The binder covers a mostly helical face of its target, a DUF2383 domain-containing protein from Eubacteriales. Methionines, phenylalanines and other nonpolar residues fill the middle of this surface, and charged side chains lie around its rim.

The target sequence is MNVNDDTIKLLRECDAGVEMGIKTLDNVIDDVESDELRKILEKSRETHCKLKGNIAEKLGNYGDDGKEPAAMASFFAKVKSEVKLMSEHPDVSAAELIIDGCNMGIRSIYKYFNKYPAADAEIKRLVDDIVKEEEDLSVKLRKFL

The starting design, an 87-residue minibinder, is DDETEEDIAARDEAFSIMKLEWMLFILRFLYRAAIRRFRRADPGDRRELAPAIVELLRLIRILERRAQRKEDEEARELARRRRRRAQ

The two are predicted to dock like this:
Amino acid sequence: MNVNDDTIKLLRECDAGVEMGIKTLDNVIDDVESDELRKILEKSRETHCKLKGNIAEKLGNYGDDGKEPAAMASFFAKVKSEVKLMSEHPDVSAAELIIDGCNMGIRSIYKYFNKYPAADAEIKRLVDDIVKEEEDLSVKLRKFL
Amino acid sequence: DDETEEDIAARDEAFSIMKLEWMLFILRFLYRAAIRRFRRADPGDRRELAPAIVELLRLIRILERRAQRKEDEEARELARRRRRRAQ
């Protein structure tokens, strides 16, 4: 296998970030009250799923399956339980969580982008696509704060 | 409860650094929200919130240690690669 190690490592971090984004969106979508907010989150989920599919295809080309432990479902079940306990304003809470998650995700993905500088140009463009989605989502959610 | 520190640690060992960072982010968000609620709550609600806050802090510290170990491991691996290329 002659795949670039940086390419694989950056792809795996992108996969992890997009997957966590999807799971976080899934955690809040059913709890929001505004139809407009729910539609924004659902559309972003669709875009994240398309990005996830693209990453999965590329990982398959490099012989990496990107599989995730089943324990992640247990973590997000605990998150959902704790969010309900604390949320007096579910739309505000969801917007806060997702906006902060978008910002954290962008910071983290560029940390790994810089850490793996030999990654193929195609993967660097994928990073740009992910960041654009997180930026767009963050902007759309500001009005629900 | 059936979900112990060992069960949580085993799950954490399987996660990438990015996933651990996301999990820490979520836990810290929940922790801050719980502290805000606790400060405004009456004594009855505080009794219910306190165990959740303690558990969130415990999980945060476990994941911080795991993330640090993974970062250290990656740093050692990178240093080894740089030495090989320099020869």
């Amino acid at each position: 296998m002659n795949v670039n190690d940086d390419t694989i490592k950056l792809l795996r971090e992108c996969d992890a970030g997009v997957e966590m984004g999807i799971k976080t969106l899934d955690n809040v979508i059913d709890d929001v009250e505004s139809d407009e907010l729910r539609k924004i989150l659902e559309k972003s989920r669709e875009t994240h799923c398309k990005l996830k599919g693209n990453i999965a295809e590329k990982l398959g080309n490099y012989g990496d399956d990107g599989k995730e432990p089943a324990a992640m479902a247990s973590f997000f079940a605990k998150v959902k339980s704790e969010v309900k306990l604390m949320s007096e304003h579910p739309d505000v809470s969801a917007a806060e969580l997702i906006i902060d998650g978008c910002n954290m995700g962008i910071r983290s993905i560029y940390k790994y982008f810089n850490k793996y500088p030999a990654a193929d140009a195609e993967i660097k463009r994928l990073v740009d696509d992910i960041v654009k989605e997180e930026e767009d989502l963050s902007v759309k959610l500001r009005k629900f704060l | 409860d059936d979900e112990t520190e060992e069960d949580i640690a085993a799950r954490d060992e399987a996660f990438s650094i990015m996933k651990l960072e996301w999990m820490l982010f979520i836990l810290r968000f929940l922790y801050r929200a719980a502290i805000r609620r606790f400060r405004r709550a009456d004594p009855g609600d505080r009794r219910e919130l306190a165990p959740a806050i303690v558990e969130l802090l415990r999980l945060i510290r476990i994941l911080e240690r795991r993330a640090q170990r993974k970062e250290d491991e990656e740093a050692r691996e990178l240093a080894r690669r740089r030495r090989r290329r320099a020869q």

None of these binders has been made or assayed, so every structure and outcome here is a computed prediction. The binder's second helix lies along the target, flanked by its first and third. Substitutions always refer to the binder, and each design is built on and compared with the running best, initially the starting design.

The first design carries Asp7→Met and Lys19→Glu and is predicted to bind more tightly. Position 7 has no steady contact before or after. Glu19, in the second helix, packs against target Ala16, Met20 and Met72 as the lysine does, but gives up a salt bridge to target Glu68. The contacts do not explain the gain, though that bridge is evidently dispensable. Both substitutions enter the running best.

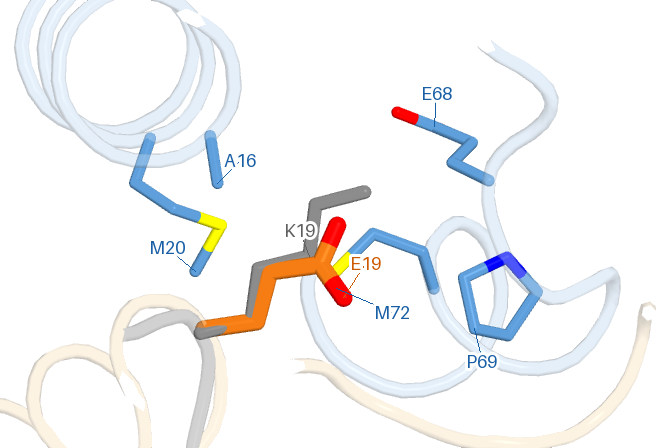
Lys19→Glu, with the old side chain in gray, the new one in orange, and target residues including Ala16, Met20, Glu68 and Met72 in blue. Dashes in these pictures mark polar contacts in a single prediction; some don't hold up in repeat predictions, and the text doesn't count them.

Phe25→Tyr, Phe29→Lys and Arg36→His together give a large predicted loss. Tyr25 hydrogen-bonds to target Asp100 but leaves Leu97 and Gly101. Lys29 exchanges packing on target Glu96 and Leu97 for a salt bridge to Glu96, and His36 makes no steady contact. Binder Glu21 also loses its bonds to target Ser108 and Lys111. The new polar links probably fail to repay the lost packing.

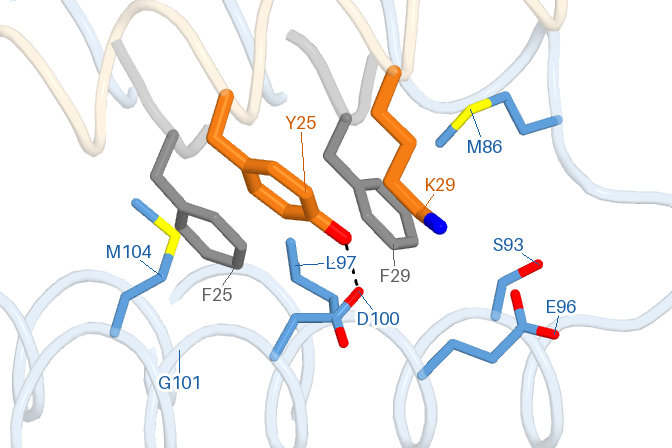
Phe25→Tyr and Phe29→Lys near target Glu96, Leu97, Asp100, Gly101 and Met104.

The next design, with Trp22→Tyr, Met23→Trp and Phe29→His, is predicted to destabilize the complex severely. Trp22 reaches target Met20, Gly21, Thr24, Gly101 and Met104; the smaller tyrosine hydrogen-bonds to Thr24 but misses both glycines. Glycines leave hollows on a helix, which a broad ring may fill better. Trp23 touches more of the target but loses Met72, while His29 keeps the old partners with a more polar ring.

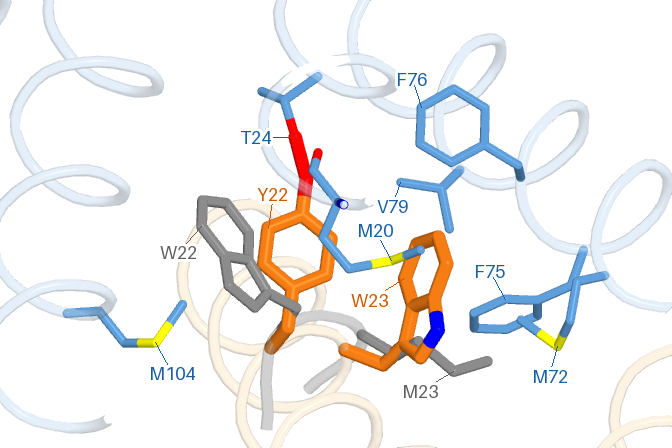
Trp22→Tyr and Met23→Trp among target Met20, Thr24, Met72, Phe75 and Met104.

With Ser16→Arg, Glu19→Val and Phe29→Tyr, binding is predicted to weaken. Arg16, replacing a loop serine that only grazes the target, bonds to target Asp15 and the backbone of Arg12. The short Val19 no longer reaches target Ala16, and Tyr29 trades packing on target Glu96 for a hydrogen bond to the Ser93 backbone. Added polar contacts need not help, since each must compete with water.

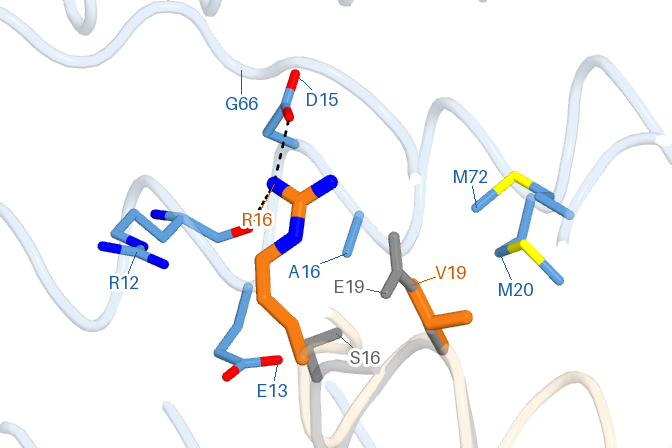
Glu19→Val and Ser16→Arg beside target Arg12, Asp15, Ala16, Met20 and Met72.

Combining Asp12→Gln, Phe25→Tyr and Glu71→Asp is predicted to be damaging. Position 12 stays out of contact. This time Tyr25 keeps the phenylalanine's packing and hydrogen-bonds to the backbone of target Leu97 and Gly101. In the third helix, Asp71 loses the glutamate's salt bridges to target Lys111 and Lys115. Its shorter reach is a plausible cause, although the tyrosine may contribute.

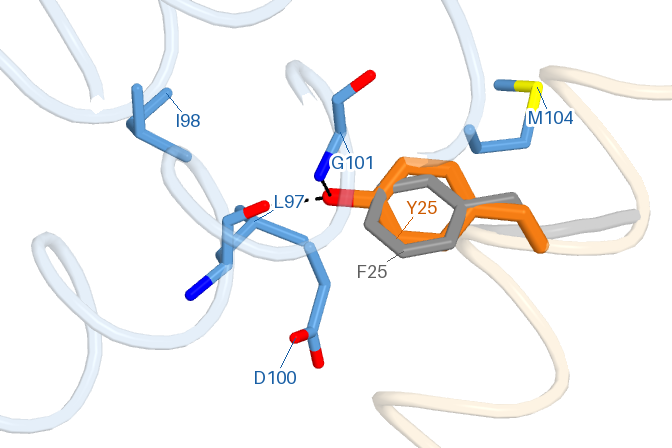
Phe25→Tyr against target Leu97, Asp100, Gly101 and Met104.

Thr4→Leu, Ile17→Glu and Ile26→Leu bring a predicted gain. Where the first helix's threonine has no steady contact, Leu4 packs on target Ser74, Phe75 and Lys78. Glu17 still rests on target Tyr112 and adds a salt bridge to Lys115, despite lying near the like-charged target Glu13. Leu26 keeps target Phe75 and Phe76 but loses Val79. The new nonpolar patch and charge pair are the likeliest benefits, and all three substitutions are carried forward.

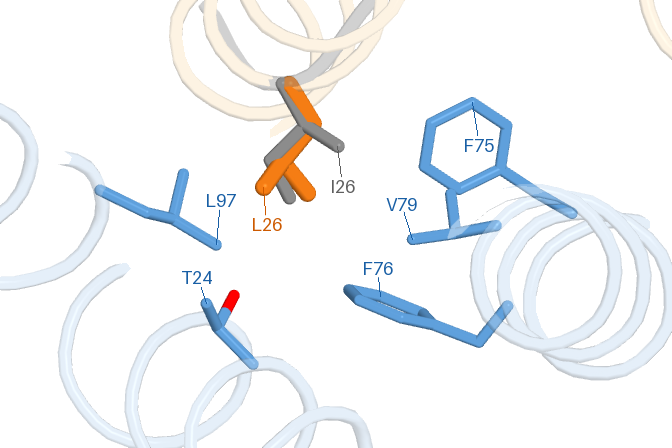
Ile26→Leu near target Thr24, Phe75, Phe76 and Val79.

The design with Glu17→Trp, Glu21→Ile and Trp22→Phe is predicted to be tolerated, with little net change. Trp17 drops the Lys115 bridge but spreads over target Ser108, Lys111 and Tyr112. Ile21 replaces polar bonds to those same residues with packing on target Met104. Phe22 keeps target Met20 and Met104 and meets Gly17, losing Gly21, Thr24 and Gly101. New packing may offset these losses. The running best stands.

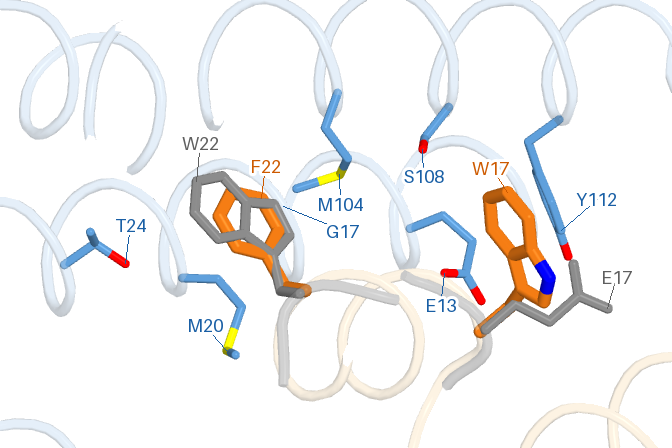
Trp22→Phe and Glu17→Trp with target Glu13, Gly17, Met20, Met104, Ser108 and Tyr112.

Ile8→Leu, Leu30→Pro and Ala52→His are predicted to stabilize the complex. Position 8 only brushes the target either way. Pro30 keeps target Glu82 and swaps Val79 for Val83, while binder Leu26 regains Val79 and Phe29 picks up Val83. In the third helix, His52 extends well beyond the alanine, hydrogen-bonding to target Glu82 and packing on Leu85 and Met86. Histidine suits such a mixed polar and nonpolar spot, and proline may adjust the second helix, but their effects cannot be separated. This becomes the running best.

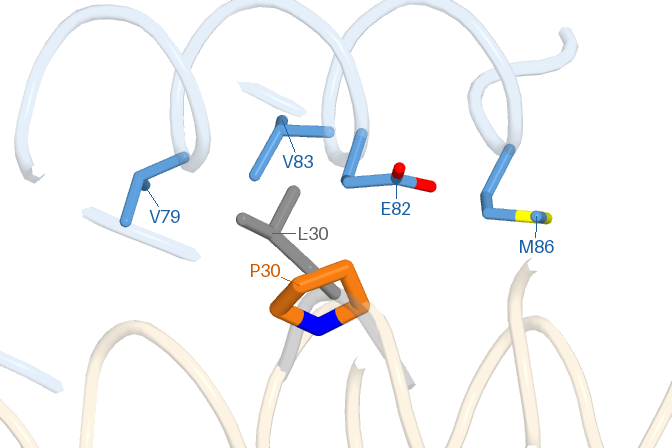
Leu30→Pro beside target Val79, Glu82, Val83 and Met86.

A predicted loss follows from Met7→Val, Phe25→Tyr and Ala34→Glu. Met7 by now touches target Ala71, as does the valine, and Tyr25 again keeps its packing and bonds to the target backbone. Glu34 loses the alanine's contact with target Met86, a poor partner for a charge, and binder positions 29 and 30 slip off Val83. Tyrosine at 25 may also pay for burying its hydroxyl.

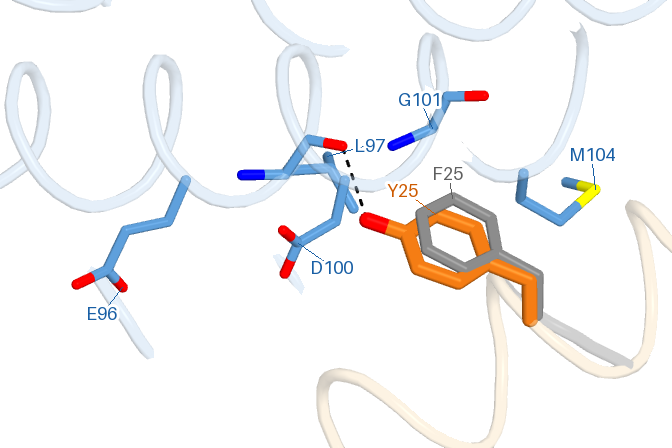
Phe25→Tyr with target Glu96, Leu97, Asp100, Gly101 and Met104.

The design bearing Met7→Val, Phe29→Ser and Pro30→Leu is predicted to bind more weakly. Val7 holds target Ala71, and Leu30 adds Val79 to the proline's partners. Serine, however, only skims Leu97 where Phe29 covers target Val83, Glu96 and Leu97. Losing the ring seems the simplest explanation, though binder His52 also leaves target Met86.

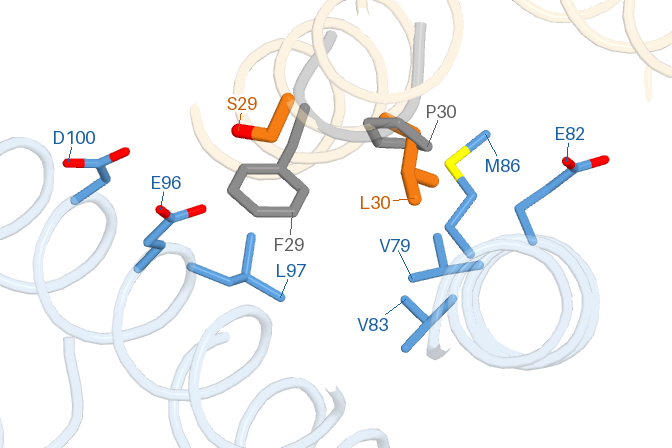
Pro30→Leu and Phe29→Ser near target Val79, Glu82, Val83, Glu96 and Leu97.

Glu17→Asp, Phe29→Pro and Leu49→Phe are predicted to destabilize the complex. Asp17 retains the bridge to target Lys115 but not the hydrogen bond that Glu17 now makes to Tyr112. Pro29 abandons the ring's contacts and may distort the helix. Phe49, in the third helix, loses the leucine's hold on target Met86, so a larger side chain does not guarantee more contact.

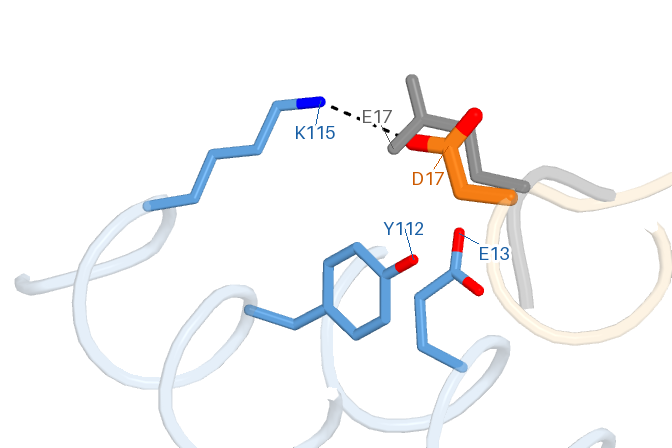
Glu17→Asp beside target Glu13, Tyr112 and Lys115.

For Leu4→Arg, Leu26→Ile and Phe29→Leu, the predicted loss is large. Arg4 gives up the packing on target Ser74, Phe75 and Lys78, where the lysine could repel it. Ile26 loses target Thr24, and Leu29 keeps only Leu97. Two packing sites shrink at once, which may account for the size of the loss.

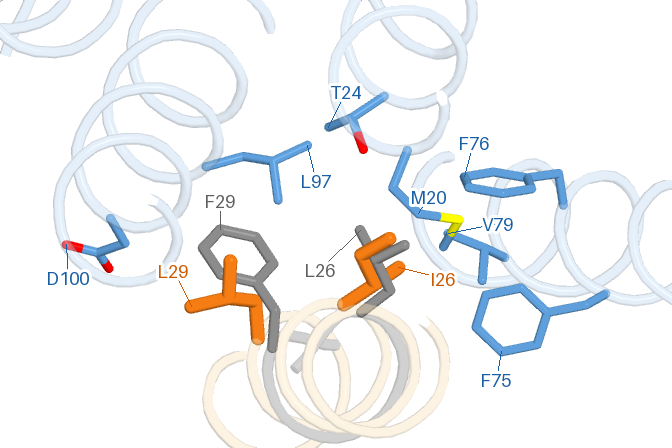
Leu26→Ile and Phe29→Leu among target Thr24, Phe75, Phe76, Val79 and Leu97.

Arg11→Gln with Ala33→Leu leaves predicted binding about the same. Loop position 11 has no steady contact with either side chain. Leu33 packs on target Met86, which the alanine hardly reaches, and binder Arg32 and Arg37 gain salt bridges to target Asp100 and Glu88. These peripheral additions seem to count for little, and neither substitution is kept.

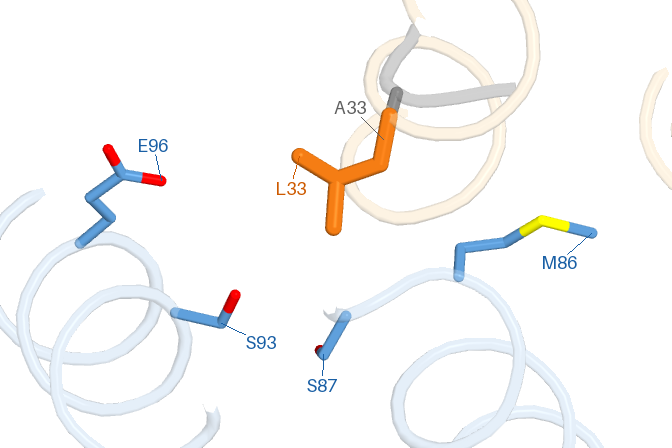
Ala33→Leu near target Met86, Ser87, Ser93 and Glu96.

Pairing Arg11→Gln with Arg83→Gly is predicted to be neutral. Neither binder position engages the target before or after, which fits the result, and the running best is unchanged.

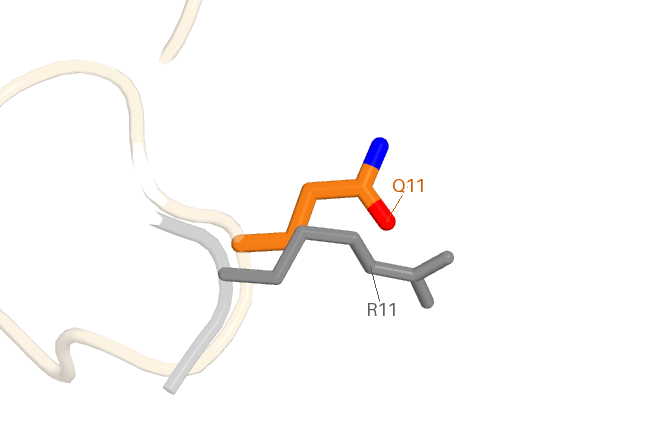
Arg11→Gln, with no target residue near enough to draw.

Ala33→Leu and Arg76→Pro are predicted to be tolerated, without a gain. Leu33 again meets target Met86, and binder Arg37 again pairs with target Glu88. Position 76, in the third helix, stays clear of the target, perhaps explaining why even proline passes here. Neither is carried forward.

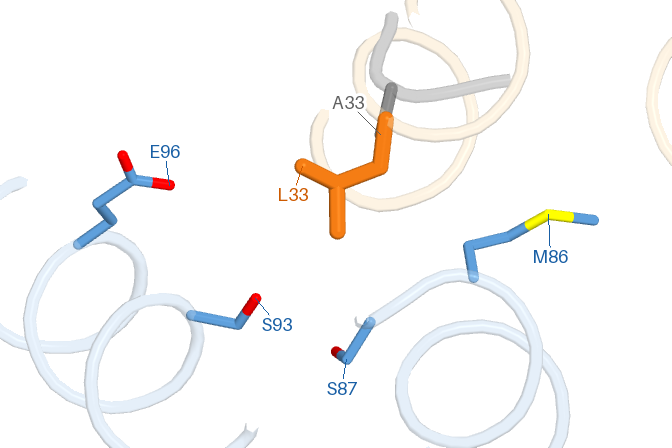
Ala33→Leu with target Met86, Ser87, Ser93 and Glu96.

The design with Met23→Leu and His52→Arg is predicted to bind far more weakly. Leu23 keeps target Met72 and Phe75 and adds Met20, but binder Leu26 and Leu27 lose Phe75, suggesting that the branched side chain disturbs its neighbours. Arg52 forms a salt bridge with target Glu82 and keeps Leu85, yet no longer packs on Glu82 or Met86. Either substitution could be responsible.

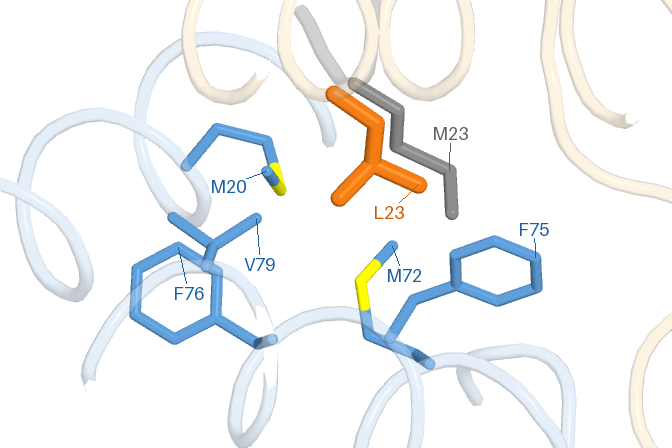
Met23→Leu against target Met20, Met72, Phe75, Phe76 and Val79.

The best design overall is the eighth, which has a confidently modelled interface and a large predicted gain over the start. It carries Thr4→Leu, Asp7→Met, Ile8→Leu, Ile17→Glu, Lys19→Glu, Ile26→Leu, Leu30→Pro and Ala52→His.

Its sequence is DDELEEMLAARDEAFSEMELEWMLFLLRFPYRAAIRRFRRADPGDRRELAPHIVELLRLIRILERRAQRKEDEEARELARRRRRRAQ

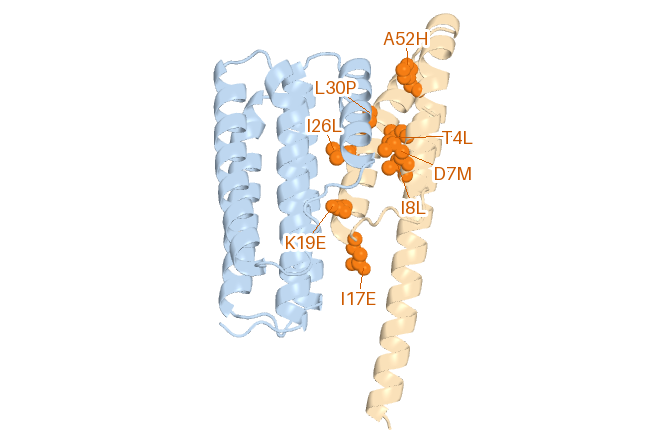
The final complex, with the target in pale blue, the binder in pale orange and side chains that differ from the start as orange spheres.

Because substitutions come in groups, preferences at single positions remain inferences. The predictions favor a nonpolar stripe on the binder's second helix: Met18 near target Ala16 and Tyr112, a large aromatic at 22 between target Met20 and Met104, Met23 and Leu26 against target Phe75, and phenylalanines at 25 and 29 over target Leu97. Around it they favor Leu4 on target Phe75, Pro30 and His52 near target Glu82, and glutamates at 17 and 21 facing target Lys115 and Lys111, although nonpolar replacements of that pair are tolerated in one combination.

Every design that replaces Phe25, Phe29 or Met23 is predicted to bind more weakly, as are those with arginine at 4 or 52, glutamate at 34 or aspartate at 71. Above all, the predictions argue against giving up close nonpolar packing for an extra hydrogen bond or salt bridge.